An arginine, with a long stem and a positively charged tip, stands on a strand of the DUF2241 domain-containing protein from Mobiluncus, in a site that also takes in helices and loops. This protein is the target, and the binder is an antibody Fv with a heavy chain (HC) and a light chain (LC), each numbered sequentially. All structures and binding effects here are computed, and none has been tested at the bench.

Target sequence: MSENATYEQMLAQINPRIGVEYVFASVTQLPPDVEPVALIREPEGITIGVTLEEAARAGLSTADPYTIITLSAPGSLDVVGLNSGIAQVLSSRSIPANIFSGIYHTHIFVPSKLANDAKAVLEDVSGQAKAWLDM

Starting design: VH: EVQLVQSGAEVKKPGESLKISCKGSGYTFTLYLIGWVRQMPGKGLEWMGMINPGQSVTWYSEKFKVQVTISADKSISTAYLQWSSLKASDTAMYYCARGLDGGGEVLEYWGQGTLVTVSS VL: DIVMTQTPLSLSVTPGQPASISCRSSQSFPQFLEYPELHWYLQKPGQSPQLLIYEASKRASGVPDRFSGSGSGTDFTLKISRVEAEDVGVYYCMQTDQWPHTFGQGTKVEIK

Modelled complex:
Amino acid sequence: MSENATYEQMLAQINPRIGVEYVFASVTQLPPDVEPVALIREPEGITIGVTLEEAARAGLSTADPYTIITLSAPGSLDVVGLNSGIAQVLSSRSIPANIFSGIYHTHIFVPSKLANDAKAVLEDVSGQAKAWLDM
Amino acid sequence: EVQLVQSGAEVKKPGESLKISCKGSGYTFTLYLIGWVRQMPGKGLEWMGMINPGQSVTWYSEKFKVQVTISADKSISTAYLQWSSLKASDTAMYYCARGLDGGGEVLEYWGQGTLVTVSS
Amino acid sequence: DIVMTQTPLSLSVTPGQPASISCRSSQSFPQFLEYPELHWYLQKPGQSPQLLIYEASKRASGVPDRFSGSGSGTDFTLKISRVEAEDVGVYYCMQTDQWPHTFGQGTKVEIK
Repeated sequence: MSENATYEQMLAQINPRIGVEYVFASVTQLPPDVEPVALIREPEGITIGVTLEEAARAGLSTADPYTIITLSAPGSLDVVGLNSGIAQVLSSRSIPANIFSGIYHTHIFVPSKLANDAKAVLEDVSGQAKAWLDM
Repeated sequence: EVQLVQSGAEVKKPGESLKISCKGSGYTFTLYLIGWVRQMPGKGLEWMGMINPGQSVTWYSEKFKVQVTISADKSISTAYLQWSSLKASDTAMYYCARGLDGGGEVLEYWGQGTLVTVSS
Repeated sequence: DIVMTQTPLSLSVTPGQPASISCRSSQSFPQFLEYPELHWYLQKPGQSPQLLIYEASKRASGVPDRFSGSGSGTDFTLKISRVEAEDVGVYYCMQTDQWPHTFGQGTKVEIK
């Protein structure tokens, strides 16, 4: 019950902002001259998200860039339904998304050619939530 | 019009508690962040922390985390800054400010400030 | 914490002349967002701070076009093309790229 009210409140405050482009690659060791925006260790290797410039310097492919979209409002990591709602809204428009929930912000990586569409979809959902709560 | 009206100046002694207020009007209180900023006499601005009144979530600068409590009462559109035990070094002007957009962290509208004087 | 260093700390300007204030961060702002999270405020004598420029170069509502901001990486600049008497006060840069948010130490602008 309270999670639905919290969900609408959080949607109203996501304020999505487009950032820079990244590529994702799997490496066996972290390259020495990169600062990955995202890193996950897997049995097969280390998945890293790095800028196009970093990828080029490290000999990694730059062919399939993703654009980060950062939600401005800081929020709890324990937010029920926010990530699933974002994923559902984007998937309903055939926009793939990798969602990374940081301590301070949620970050969404989408294919760069769909970044403006993704931002517009998120703004529309946020605007509807704002209108509902503004009453 | 958007307004943030803060409680009046305070003169306190070390060890006393204090709770100052920041009342927002002219906008939907729960849609915007409220930040608190300290300005010591003759000094610059320091970010203390912020609150999301709609989600009841609070964030602090580590410098202030154990020294103050930030809270809000959304039923009366009011944010608070509170000390359990004041020190002379808490003598300063304290501003509240509202974020620039829904969840924006850029402080756009500022209260008039609350002067807190702590002396023996 | 990111330290924001302003230069000069004090500036005395003849009305109608340009002024420029520099703000340098102790760390480069990562290429994370399209616009840098660097903002400028003016605190006029006896008043609360007011937002002038946000995201390095965007003017806040009601701010005259004689104010402009620029910069990237570690170096940011606020320019006033023609200083007016009402522009006196202390100018602060502020970063919201990382927590805690931090202000520069301020630049006092006075009229000669």

The first design substitutes T to I at HC position 30 and W to L at LC position 99. It is predicted to bind less tightly than the start. HC loop 1 loses a hydroxyl and LC loop 3 an aromatic ring, but neither this design nor the start can be placed reliably on the target, so contacts cannot explain the result.

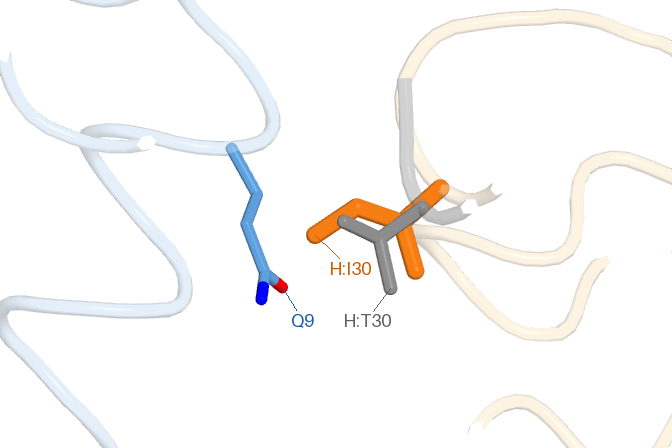
T to I at HC position 30 is shown with target Q9, with the old side chain gray, the new one orange and the target blue. These views use one predicted model apiece and draw its polar contacts as dashes; the text counts only contacts that most of the models share.

Upon substitution of L to V at HC position 33 and G to H at HC position 54, the complex is expected to form less readily than with the start. Loop 1 loses bulk and loop 2 loses a flexible glycine, though the binding geometry remains uncertain.

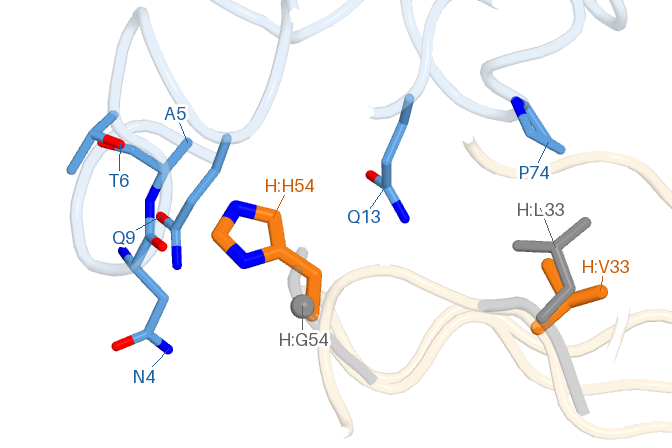
L to V at HC position 33 and G to H at HC position 54 appear with target A5, Q9, Q13 and P74.

With N to W at HC position 52 and F to W at LC position 32, the binder's hold is predicted to loosen relative to the start. Large indole rings in HC loop 2 and LC loop 1 may be hard to accommodate, but there is no dependable model to show this.

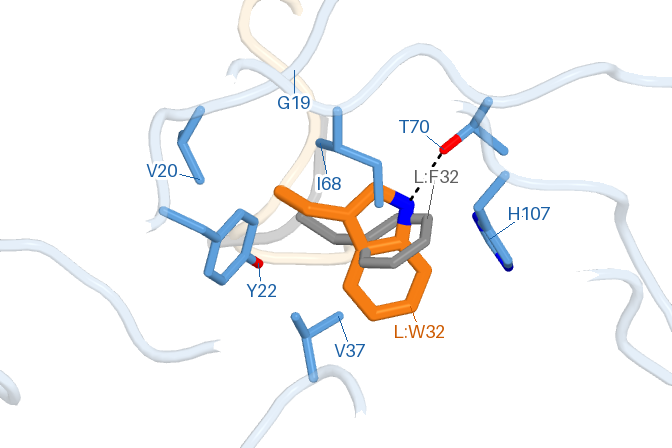
F to W at LC position 32 appears with target V20, Y22, I68 and H107.

For G to L at HC position 54 with E to Q at LC position 37, computed binding is lower than for the start. The pair adds a hydrophobic side chain to HC loop 2 and removes a negative charge from LC loop 1. Again no clear arrangement emerges, and the start remains the best design so far.

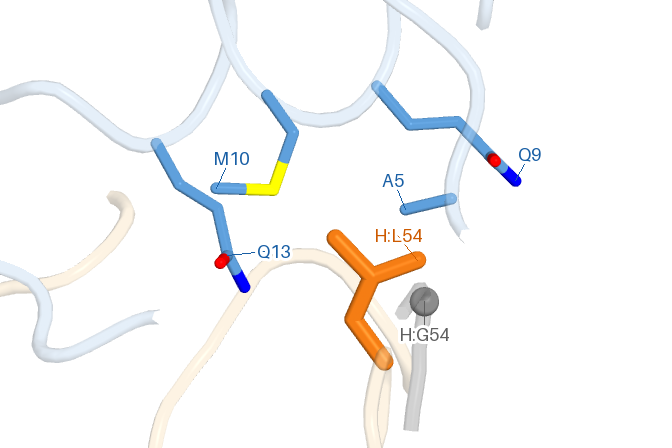
G to L at HC position 54 appears with target A5, Q9, M10 and Q13.

The design with F to M at LC position 32 is predicted to enhance affinity, and the substitution is carried forward. The binder now takes a defined position. In LC loop 1, M32 forms a backbone-to-backbone hydrogen bond with target V20 and rests against target I68 and H107, all strand residues. Phenylalanine has the same backbone groups, so the advantage probably lies in shape: a slender, flexible methionine may settle where a rigid ring cannot, letting the backbones meet.

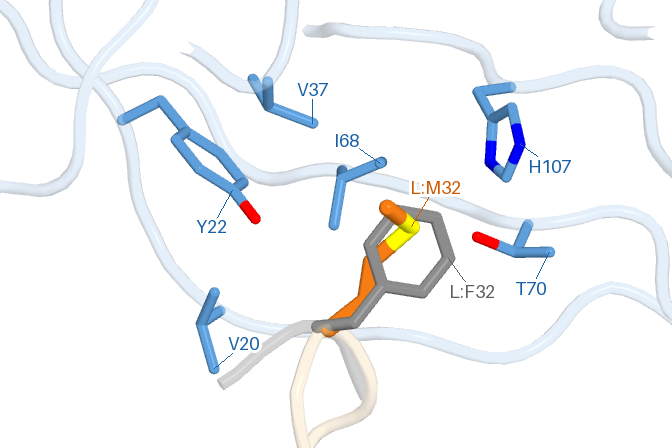
F to M at LC position 32 appears with target V20, I68 and H107.

Substituting L to W at HC position 33 registers as about neutral for predicted affinity, and is not kept. The leucine has no consistent contact with the target, and the tryptophan only grazes target S72. Elsewhere, LC L33 gains packing against target R17 and T70, with no evident net benefit.

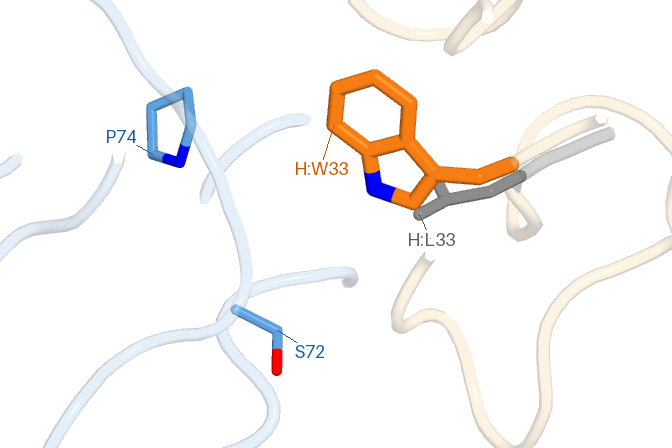
L to W at HC position 33 appears with target S72 and P74.

The design with G to P at HC position 104 is modelled to bind about as tightly as the best design so far. This loop 3 glycine brushes target N15, and proline adds only a glancing contact with target S72. The position seems to tolerate stiffening without profiting from it, and the glycine stays.

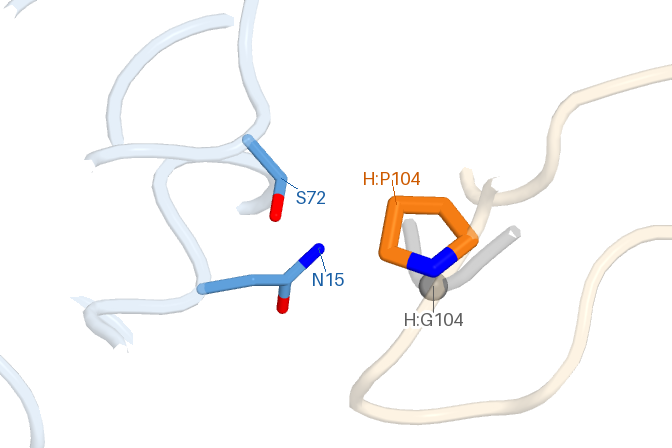
G to P at HC position 104 appears with target N15 and S72.

Upon substitution of D to K at HC position 101, the complex is predicted to form less readily. The loop 3 aspartate lies just within reach of target N15 and K130, whereas the lysine design has no reliable placement. Reversing the charge near target K130 plausibly turns a weak attraction into repulsion.

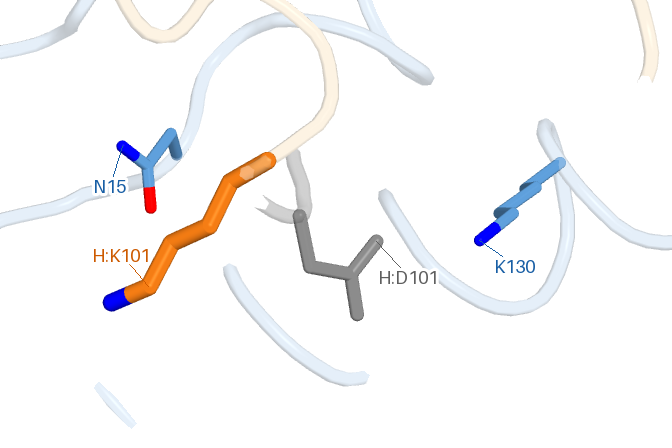
D to K at HC position 101 appears with target N15 and K130.

When T to S at HC position 30 accompanies L to Y at HC position 31, the binder's hold is expected to loosen. In the best design so far, HC T30 hydrogen bonds with target Q9 and Q13, and HC L31 leans on target K130. The new design cannot be positioned with confidence. Serine keeps the hydroxyl but lacks the methyl that may orient it, and tyrosine adds bulk, so either could be responsible.

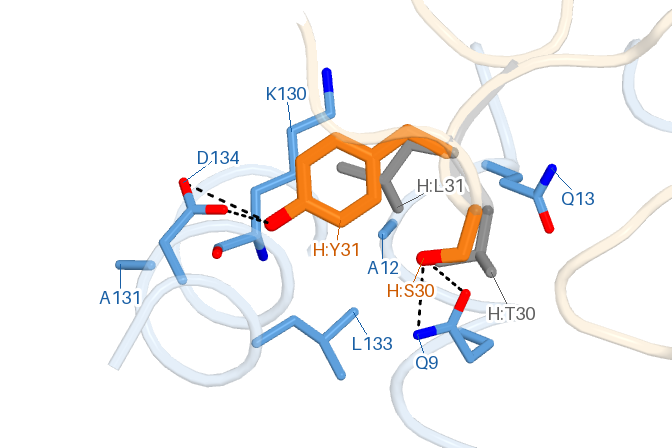
T to S at HC position 30 and L to Y at HC position 31 appear with target Q9, Q13, K130 and L133.

For Q to K at HC position 55 with M to L at LC position 32, predicted binding is far lower. Beforehand, HC Q55 touches target M10 and hydrogen bonds with target Q13, while LC M32 engages the strands. Afterward, the model yields no settled complex. Lysine cannot accept a hydrogen bond as the glutamine side chain can, and leucine is branched where methionine is linear. Both differences may matter.

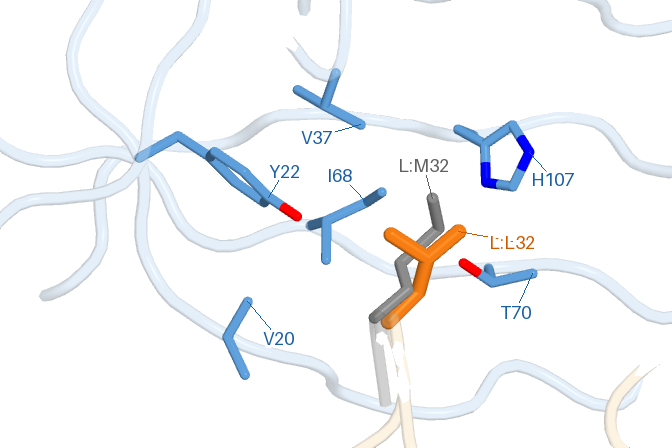
M to L at LC position 32 appears with target V20, I68 and H107.

The design pairing E to L at HC position 105 with M to L at LC position 32 is predicted to lower affinity sharply. It too lacks a trustworthy placement. HC E105 only skims target H105, while LC M32 has closer contacts to lose at target V20, I68 and H107. Two large losses sharing LC L32 cast suspicion on that leucine, although neither design isolates it.

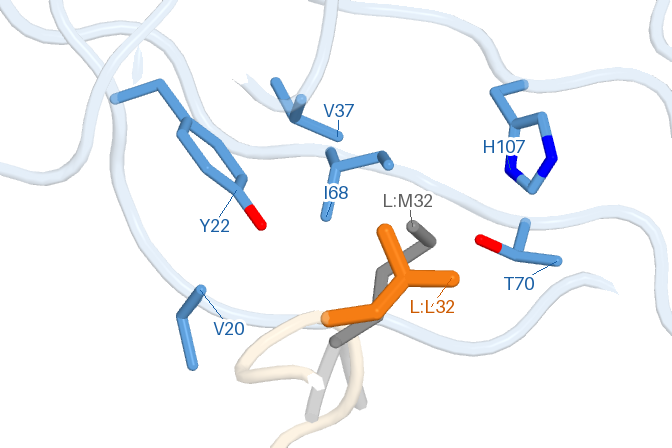
M to L at LC position 32 appears with target V20, Y22, V37, I68, T70 and H107.

Substituting L to I at HC position 31 and Q to Y at HC position 55 registers as a predicted affinity gain, and both are carried forward. HC I31 trades the leucine's contact with target K130 for the helical residues Q9, A12 and L133. HC Y55 gives up the hydrogen bond to target Q13 but lies against target M10, Q13, A73, P74 and V79, a largely nonpolar patch suited to a broad ring. LC L33 also meets target R17, while HC T30 loses its backbone hydrogen bond to target Q9. Wider packing may outweigh the lost bonds, but neither substitution can take sole credit.

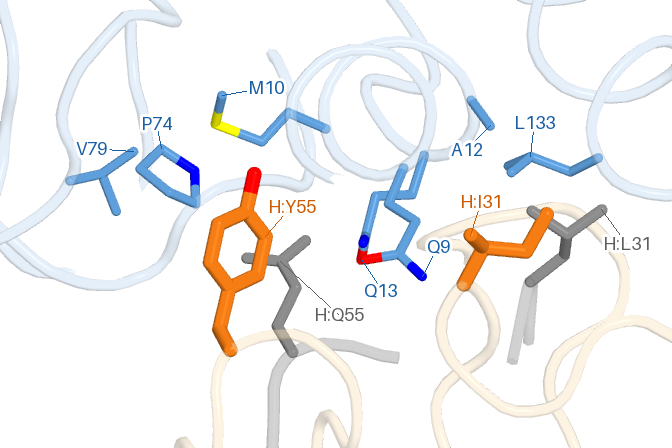
L to I at HC position 31 and Q to Y at HC position 55 appear with target Q9, M10, A12, Q13, P74, V79 and L133.

The design with G to P at HC position 102 is predicted to bind more tightly, and becomes the best design so far. Where glycine makes faint contact with target A12, Q13 and N15, proline presses against target Q13 and K130, although HC Y55 loses touch with target A73. The proline ring probably supplies a nonpolar surface for those long side chains, and may also steady HC loop 3.

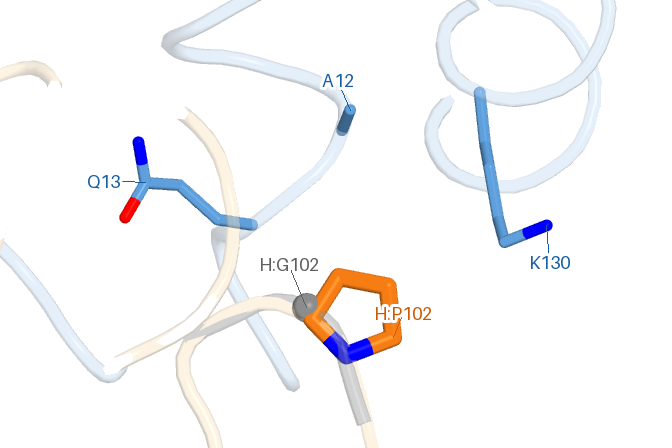
G to P at HC position 102 appears with target A12, Q13 and K130.

Upon substitution of E to R at HC position 105, the complex is expected to form far less readily. The glutamate sits at the fringe of target R17 and H105, whereas the arginine lies against R17, bringing positive charges together. HC I31 loses packing with target Q9, and HC Y55 with target Q13 and P74. New backbone hydrogen bonds from HC T30 and I31, and contact between HC L33 and target P74, evidently do not compensate. Repulsion is the likeliest cause.

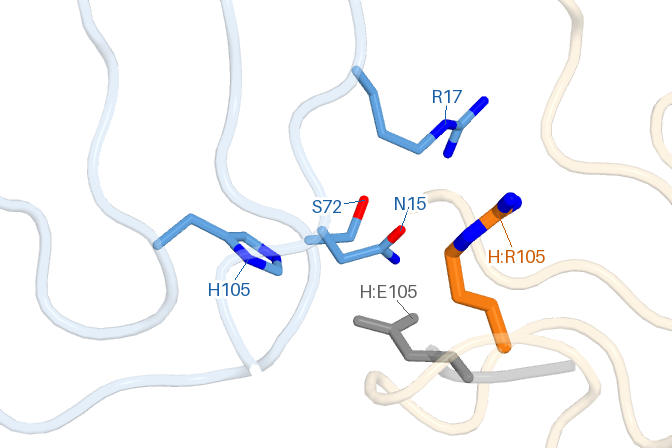
E to R at HC position 105 appears with target N15, R17, S72 and H105.

With N to D at HC position 52, the binder's hold is predicted to loosen greatly. Asparagine hydrogen bonds with target Q13, while aspartate scarcely reaches target Q13 and P74. The two are nearly the same size, which suggests that losing the amide's hydrogen bond donor, or placing a charge here, carries the cost.

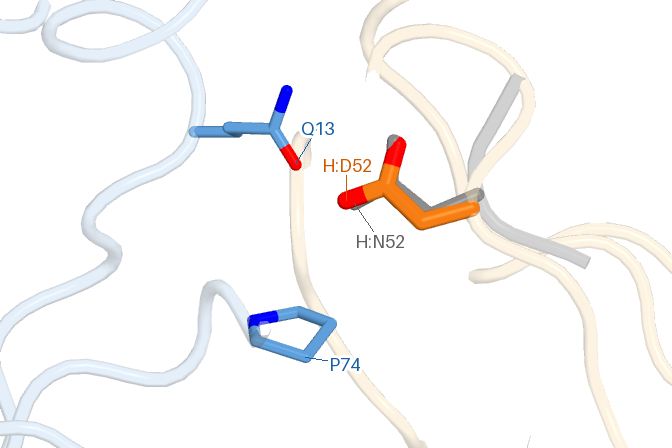
N to D at HC position 52 appears with target Q13 and P74.

The best design overall carries LC M32 with HC I31, Y55 and P102. It is predicted to bind far better than the start, with moderate confidence in the modelled interface.

Final design: VH: EVQLVQSGAEVKKPGESLKISCKGSGYTFTIYLIGWVRQMPGKGLEWMGMINPGYSVTWYSEKFKVQVTISADKSISTAYLQWSSLKASDTAMYYCARGLDPGGEVLEYWGQGTLVTVSS VL: DIVMTQTPLSLSVTPGQPASISCRSSQSFPQMLEYPELHWYLQKPGQSPQLLIYEASKRASGVPDRFSGSGSGTDFTLKISRVEAEDVGVYYCMQTDQWPHTFGQGTKVEIK

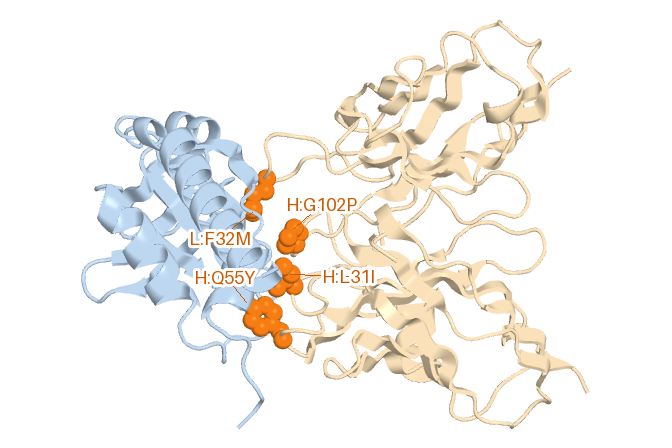
The whole final complex shows the target in pale blue and the binder in pale orange, with side chains that differ from the start as orange spheres.

Along the target's strands, the predictions favor a flexible, unbranched methionine at LC position 32 against target I68 and H107, with the backbones of LC M32 and E34 bonded to target V20 and I18, respectively. Target R17 takes packing from LC L33 and a salt bridge from the acidic LC E37, while the aromatic HC W59 and LC W99 meet target Y104.

Around the target's helices, they favor branched HC I31 together with aromatic HC Y55, and a compact proline at HC position 102. Neutral polar side chains supply hydrogen bonds: HC N52 to target Q13, HC T30 to target Q9 and HC T28 to target D134. Extra bulk at HC position 33 or rigidity at HC position 104 offers no predicted gain. The models argue against positive charge at HC positions 101 and 105, aspartate at HC position 52, and phenylalanine at LC position 32, where leucine and tryptophan are also suspect.